Designing a minibinder for a fibronectin type III-like domain

The target is a fibronectin type III-like domain-containing protein from Veronia nyctiphanis.

Target sequence: MDGDEIVQMYVSYPQTVFRAPKDLKGFRRVSIKAGEKVTVSLILNATDLRYYDDKAKQWADEAGEYQIHVGASSRTDDLLIHPLTVQS

Starting binder sequence: GSEERYIIEVELPKLKDGRLIIRIEIKYVLNGEEEYFSREFVYDPDMSEEERKEIEKEFEKEFEKFIEKVRKKREQQ

This is the structural model for those sequences.
Amino acid sequence: MDGDEIVQMYVSYPQTVFRAPKDLKGFRRVSIKAGEKVTVSLILNATDLRYYDDKAKQWADEAGEYQIHVGASSRTDDLLIHPLTVQS
Amino acid sequence: GSEERYIIEVELPKLKDGRLIIRIEIKYVLNGEEEYFSREFVYDPDMSEEERKEIEKEFEKEFEKFIEKVRKKREQQ
Repeated sequence: MDGDEIVQMYVSYPQTVFRAPKDLKGFRRVSIKAGEKVTVSLILNATDLRYYDDKAKQWADEAGEYQIHVGASSRTDDLLIHPLTVQS
Repeated sequence: GSEERYIIEVELPKLKDGRLIIRIEIKYVLNGEEEYFSREFVYDPDMSEEERKEIEKEFEKEFEKFIEKVRKKREQQ
């Protein structure tokens, strides 16, 4: 039986600055027939991880460990933990 | 670096019997240098939560090796 699968990518932030603990960076609902293949491509640039610094009035890097979560399934599949250290 | 990114591809072949294979490919790029990671899983609709957790743990182990290579490459810049 053909059905929909959901591909999701989230980034969790180090939480050294005030912002949401994670953001959805990629989401795609795909329909895959038996015997077929679908490919979903996502790009995460280092600049996609910046936050807006209200005091400095500019985008800034948050140093620390980030996590990248990637899954595909209607039943919740996870995820990669990827430490990112952002240099300032 | 001014050129640092992850390129993530998720391939989803669906077998004729309905099982889904999930293949995750990650390429890390830092100023023209690359590191590569690839791992695949067979998703069985009858798979227990415990079986899924074991697959996730195995993935995390292999991913940590990739991340250590990425960290070393970043330190060299």

All structures and outcomes here are computed predictions, assessed at the interface, rather than measurements.

How does the binder mutant R5Y/L12K/K14V compare with the starting sequence?

Prediction: It ranks far worse, and no reliable complex emerges. In the binder's first strand, L12 lay against target I32 and A72, while K14 formed a salt bridge with target E5. Putting a charge in leucine's nonpolar site is one plausible cause.

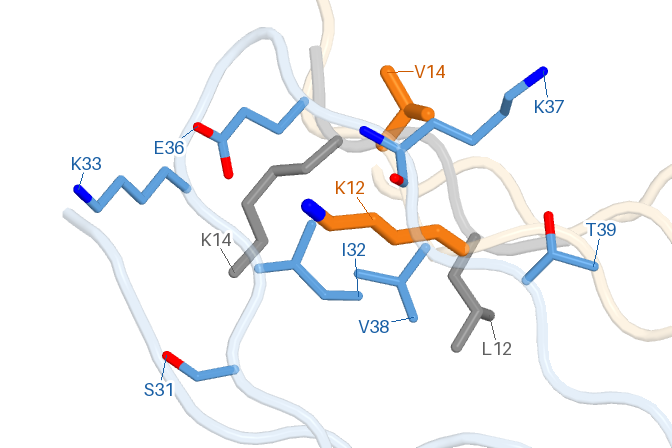
L12K/K14V overlaid on the starting pose near target I32, K33 and V38, with old side chains gray, new ones orange and target residues blue. These views use one predicted model apiece and draw its polar contacts as dashes; the discussion ignores those that don't recur across predictions.

What does P13Y/L15K/F59Y do to the starting sequence?

Prediction: This mutant ranks better and becomes the parent sequence. Binder P13 touched target K37, whereas tyrosine also covers G35 and E36. On the binder's helix, Y59 reaches target L84, where phenylalanine only grazed L80. Binder K15 stays peripheral, so the broader aromatic contacts may explain the gain.

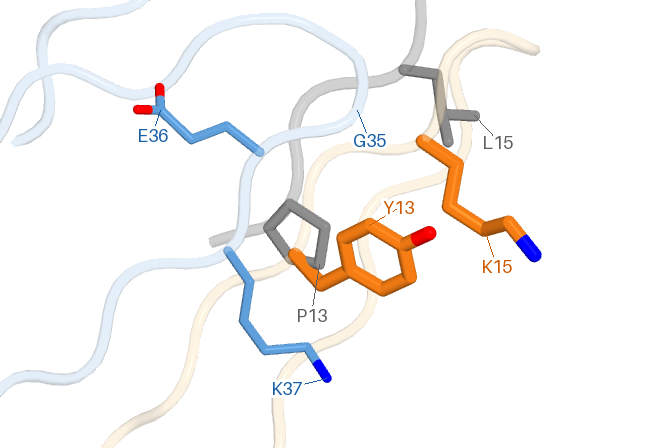
P13Y/L15K beside target G35, E36 and K37.

How does this parent sequence respond to R5Y/V10K/I26L/R52I?

Prediction: The mutant ranks worse. The pose shifts, binder position 5 loses its hydrogen bond to target N45, and position 26 leaves target L84. Binder K10 keeps its backbone bond to target V40 but sets a charged residue against nonpolar target V7, probably a poor match.

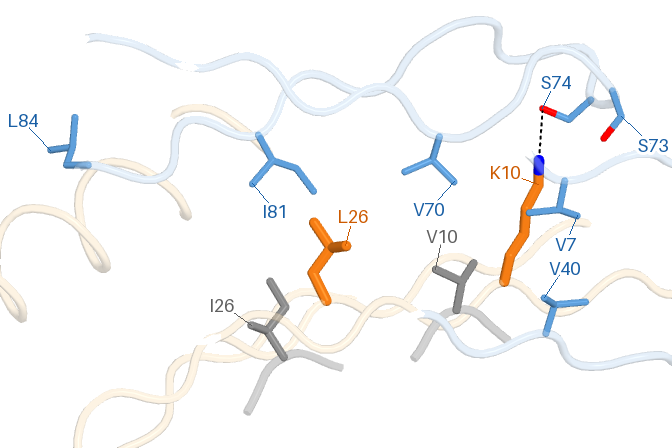
V10K/I26L with target V7, V40 and L84.

What happens with V10K/L12P?

Prediction: It ranks far worse, with no dependable placement on the target. Binder V10 and L12 made backbone hydrogen bonds to target V40 and V38. Proline lacks an amide hydrogen and may break this strand pairing, though the lysine could share the blame.

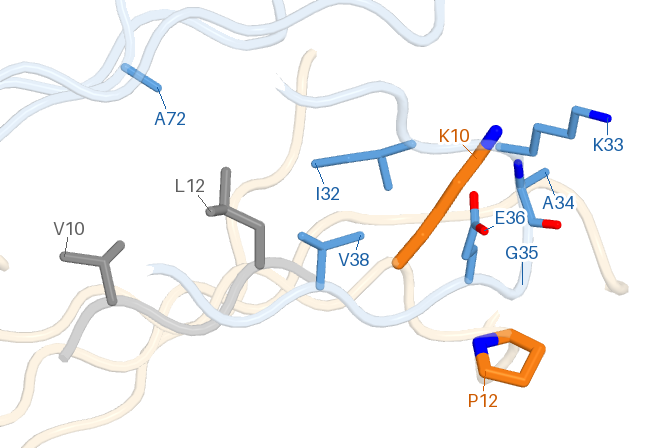
V10K/L12P overlaid on the parent pose near target I32, V38 and A72.

Where does R5E/E11R/I24F rank?

Prediction: Worse than the parent sequence. Binder R11 gains contact with target T39, and binder F24 with target V70 and H82. However, binder position 5 gives up its hydrogen bond to target N45, and losses elsewhere may add to the cost.

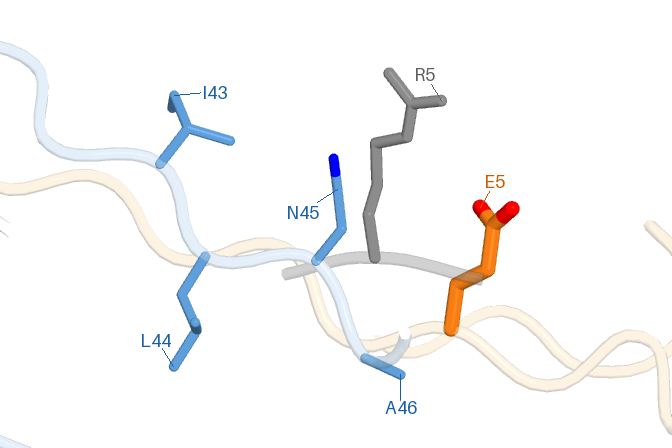
R5E near target I43, L44, N45 and A46.

What is the effect of I22Y/F41S/R71S?

Prediction: The ranking is about the same, and the parent sequence stays. Binder Y22 newly reaches target A72 and D78, while binder S71 loses arginine's contact with target Q87, so the changes may cancel. Binder position 41 has no lasting contact either way.

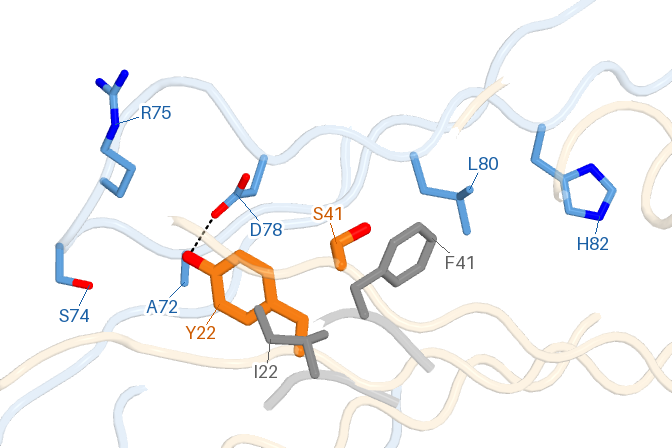
I22Y/F41S with target A72, R75 and D78.

How does Y6M/R52Q/E56D/I67E fare?

Prediction: It ranks worse. Binder M6 keeps the backbone bond to target L44 but trades target V86 for I68. On the binder's helix, D56 loses target H82, and E67 gives up isoleucine's close fit against target T85 and V86. Looser helix packing may be responsible.

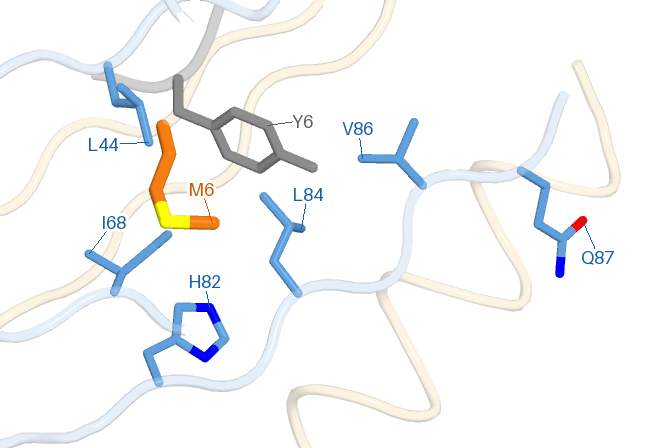
Y6M among target L44, I68 and V86.

What about E9S/Y43H?

Prediction: It ranks roughly level and is not carried forward. The short binder S9 only skims target T39 and S41, where glutamate rested. Binder H43 picks up target R75, perhaps compensating.

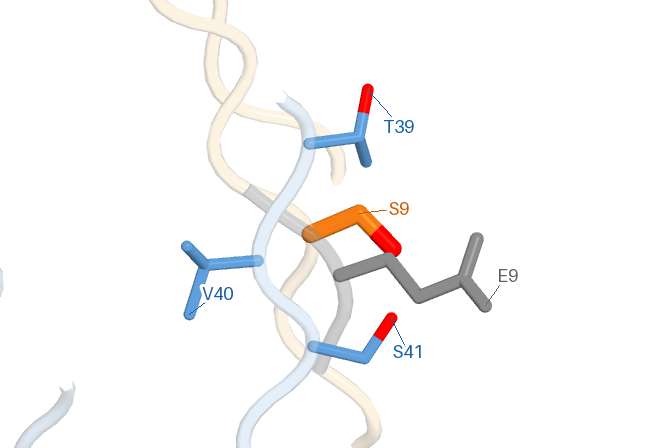
E9S beside target T39, V40 and S41.

What follows from Y6W/V10I/K14L/F41M?

Prediction: The mutant ranks better and takes over as the parent sequence. In a shifted pose, binder W6 nestles among target L44, I68, H82 and L84, hydrogen bonding to H82. Binder I10 meets target V70 and A72 instead of V7. Binder L14 loses lysine's salt bridge but lies against target D2, I32 and A34, while binder M41 just brushes target L79. Fuller nonpolar packing probably helps, though no mutation is tested alone.

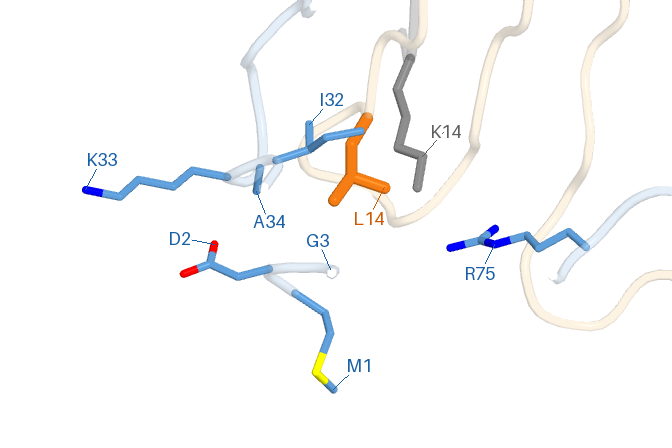
K14L near target D2, I32 and A34.

How does I7L/L12Q compare with this parent sequence?

Prediction: It ranks far worse. Binder L7 largely lets go of target I43. Binder Q12 keeps its backbone pairing and hydrogen bonds to target E5, but loses target I32. A polar bond seems a poor substitute for leucine's packing here.

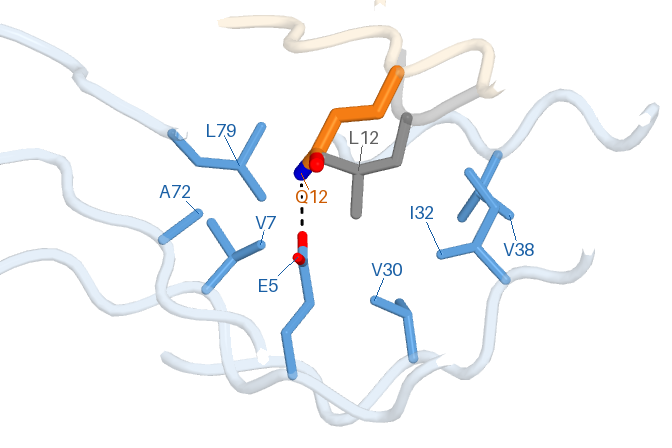
L12Q among target E5, I32 and V38.

And E11Q/L12F/L20A/P45L?

Prediction: This too ranks far worse. Binder F12 keeps target I32 and adds V7 and L79, but the ring's bulk may disturb its neighbours, since binder I10 loses target A72. Binder A20 also lacks leucine's contact with target R75.

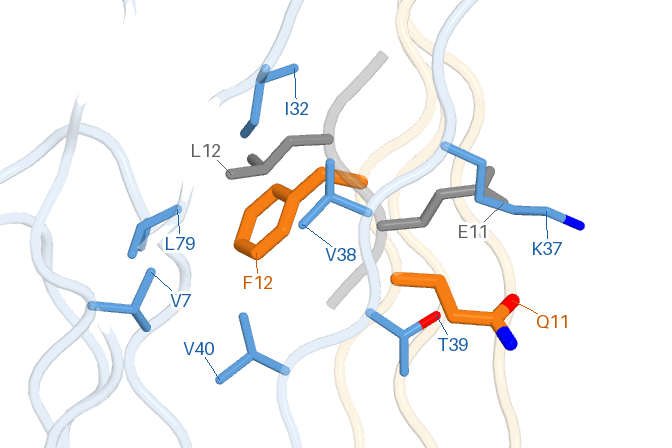
L12F/E11Q with target V7, I32, T39 and L79.

What does D44Q/F63T bring?

Prediction: It ranks better, and both mutations enter the parent sequence. Binder Q44, like aspartate, scarcely meets target R75. Binder T63 surrenders most of phenylalanine's contact with target L80, I81 and P83. Elsewhere, binder Y43 gains target R75 and binder W6 loses its hydrogen bond to target H82. These contacts do not clearly explain the improvement.

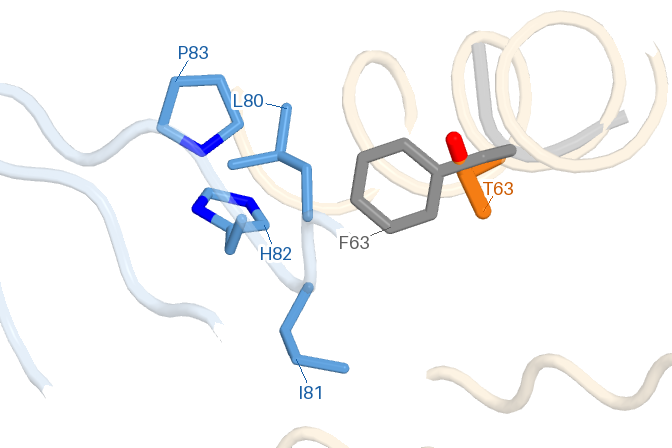
F63T beside target L80, I81, H82 and P83.

Where does I10F/L12M/L14I/E56Q stand?

Prediction: It ranks worse. The pose moves as binder F10 and M12 both reach target L79, and binder Q56 swaps target D77 for I81. Binder I14 loses target D2, A34 and the backbone bond to E36. The reshaped side chains may unseat this end of the strand.

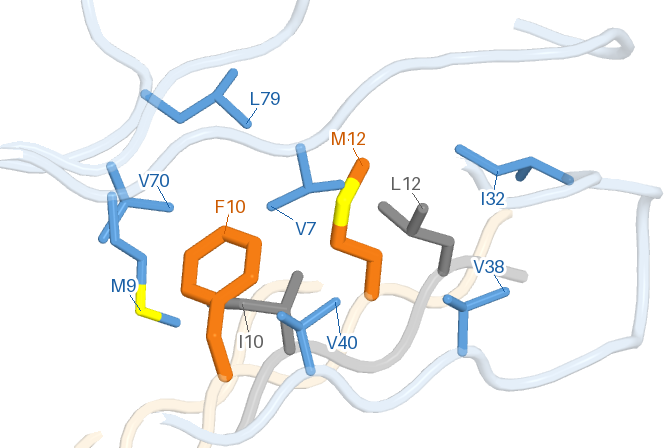
I10F/L12M among target V7, M9, I32 and L79.

What comes of I7T/L20A/I67L?

Prediction: A far worse ranking. In an altered pose, binder T7 retreats from target I43, binder A20 loses target R75, and binder L67 leaves target H82 and P83. Packing weakens in separate places, and any of them could matter.

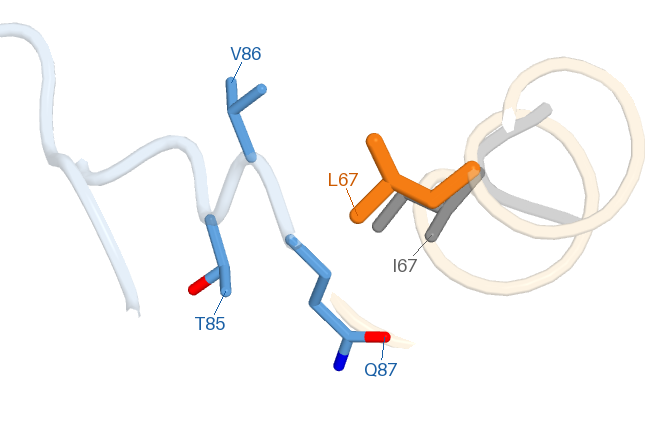
I67L near target T85, V86 and Q87, with the parent binder overlaid on the mutant's pose.

How does the design respond to Y43D/R74Q?

Prediction: The mutant ranks worse. Binder D43 forms a salt bridge with target R75, but loses tyrosine's backbone bond to that residue and its packing against R75 and T76. Binder Q74 exchanges target L84 for Q87. An exposed charge pair may not repay the lost packing.

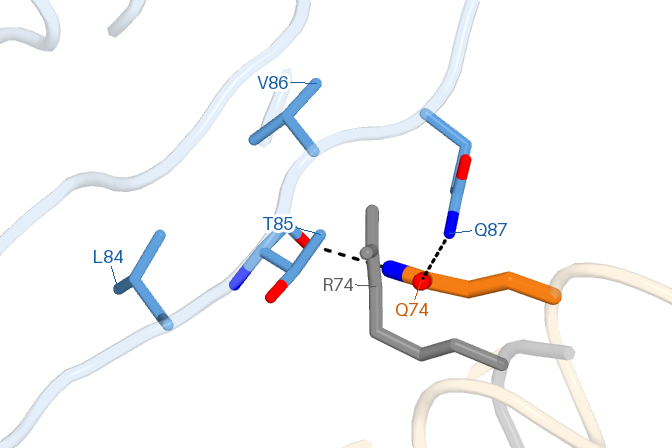
R74Q beside target L84, T85 and Q87.

What changes with I22V/E56K/V70D?

Prediction: The ranking is worse. Binder K56 removes the like-charge pairing with target D77, but the smaller binder V22 hardly reaches target A72, and binder D70 loses valine's contact with target H82. These losses may outweigh any electrostatic relief.

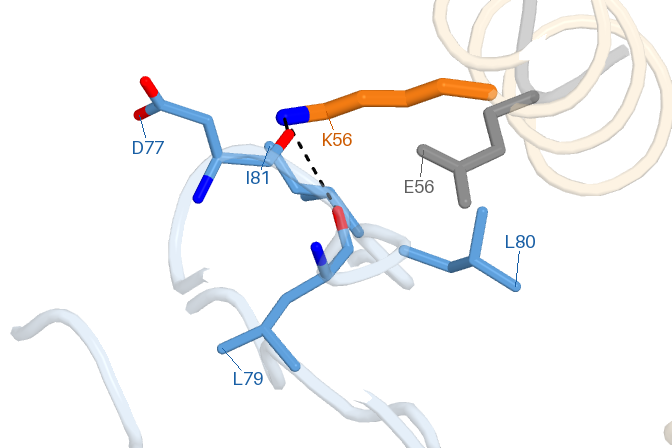
E56K near target D77, L79, L80 and I81, with the parent binder overlaid on the mutant's pose.

How does E9R/I24S/R52E/E56D turn out?

Prediction: It ranks far worse. Binder R52 had a salt bridge with target D77, and glutamate puts a like charge there instead, probably causing repulsion. Binder D56 and S24 also lose touch with the target, while binder position 9 moves from target S41 to T39.

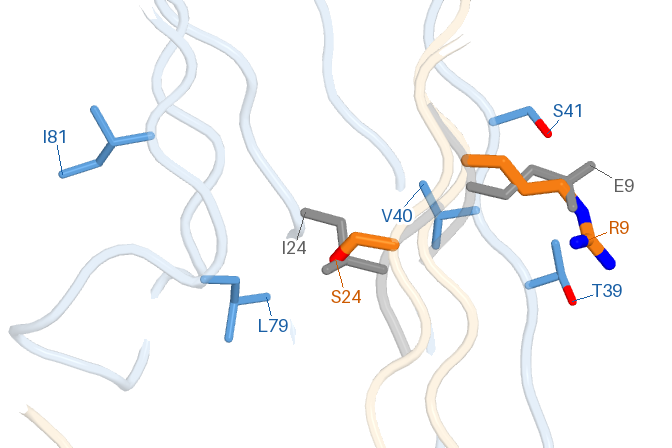
E9R/I24S with target T39, S41, L79 and I81.

What is the result of W6F/L12M/Y13Q/R52Y?

Prediction: This mutant ranks far worse. Binder F6 loses side-chain contact with target L44 and A46, binder M12 leaves target I32, and binder Q13 retains only target K37. Binder Y52 cannot keep the salt bridge to target D77. The damage may well be shared.

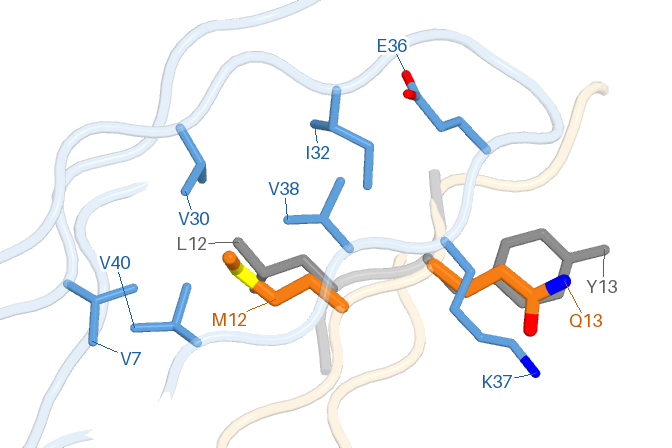
L12M/Y13Q near target V7, I32, E36 and K37.

The best design overall combines Y6W/V10I/P13Y/K14L/L15K/F41M/D44Q/F59Y/F63T. It ranks far better than the start, and its interface is confidently predicted.

Final binder sequence: GSEERWIIEIELYLKKDGRLIIRIEIKYVLNGEEEYFSREMVYQPDMSEEERKEIEKEYEKETEKFIEKVRKKREQQ

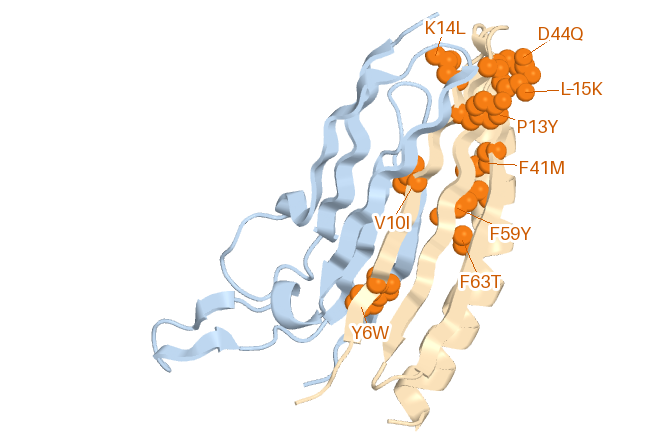
The final complex, with the target pale blue, the binder pale orange and side chains that differ from the start as orange spheres.

The predictions favor a binder whose first strand pairs, backbone to backbone, along target G35 to A46. Because mutations came in groups, individual side-chain preferences are inferences. On that binder strand, they point to a large aromatic W6 against target L44, I68 and L84, a branched I7 against target I43, and a nonpolar I10 against target V7 and V70. Binder L12 and L14 cover target I32, and binder Y13 spreads over target G35 to K37.

Beyond that strand, the models favor bulky binder L20 and Y43 against target R75, and a positive binder R52 facing target D77. Further along the binder's helix, Y59 rests on target L79, nonpolar I67 and V70 on target H82, and R74 on target L84.

The predictions argue most consistently against replacing binder L12, as every mutant that does so ranks worse or far worse. They also discourage lysine at binder position 10, alanine at 20, and acidic residues at 52, 67 or 70, where shape or charge no longer seems to match the target.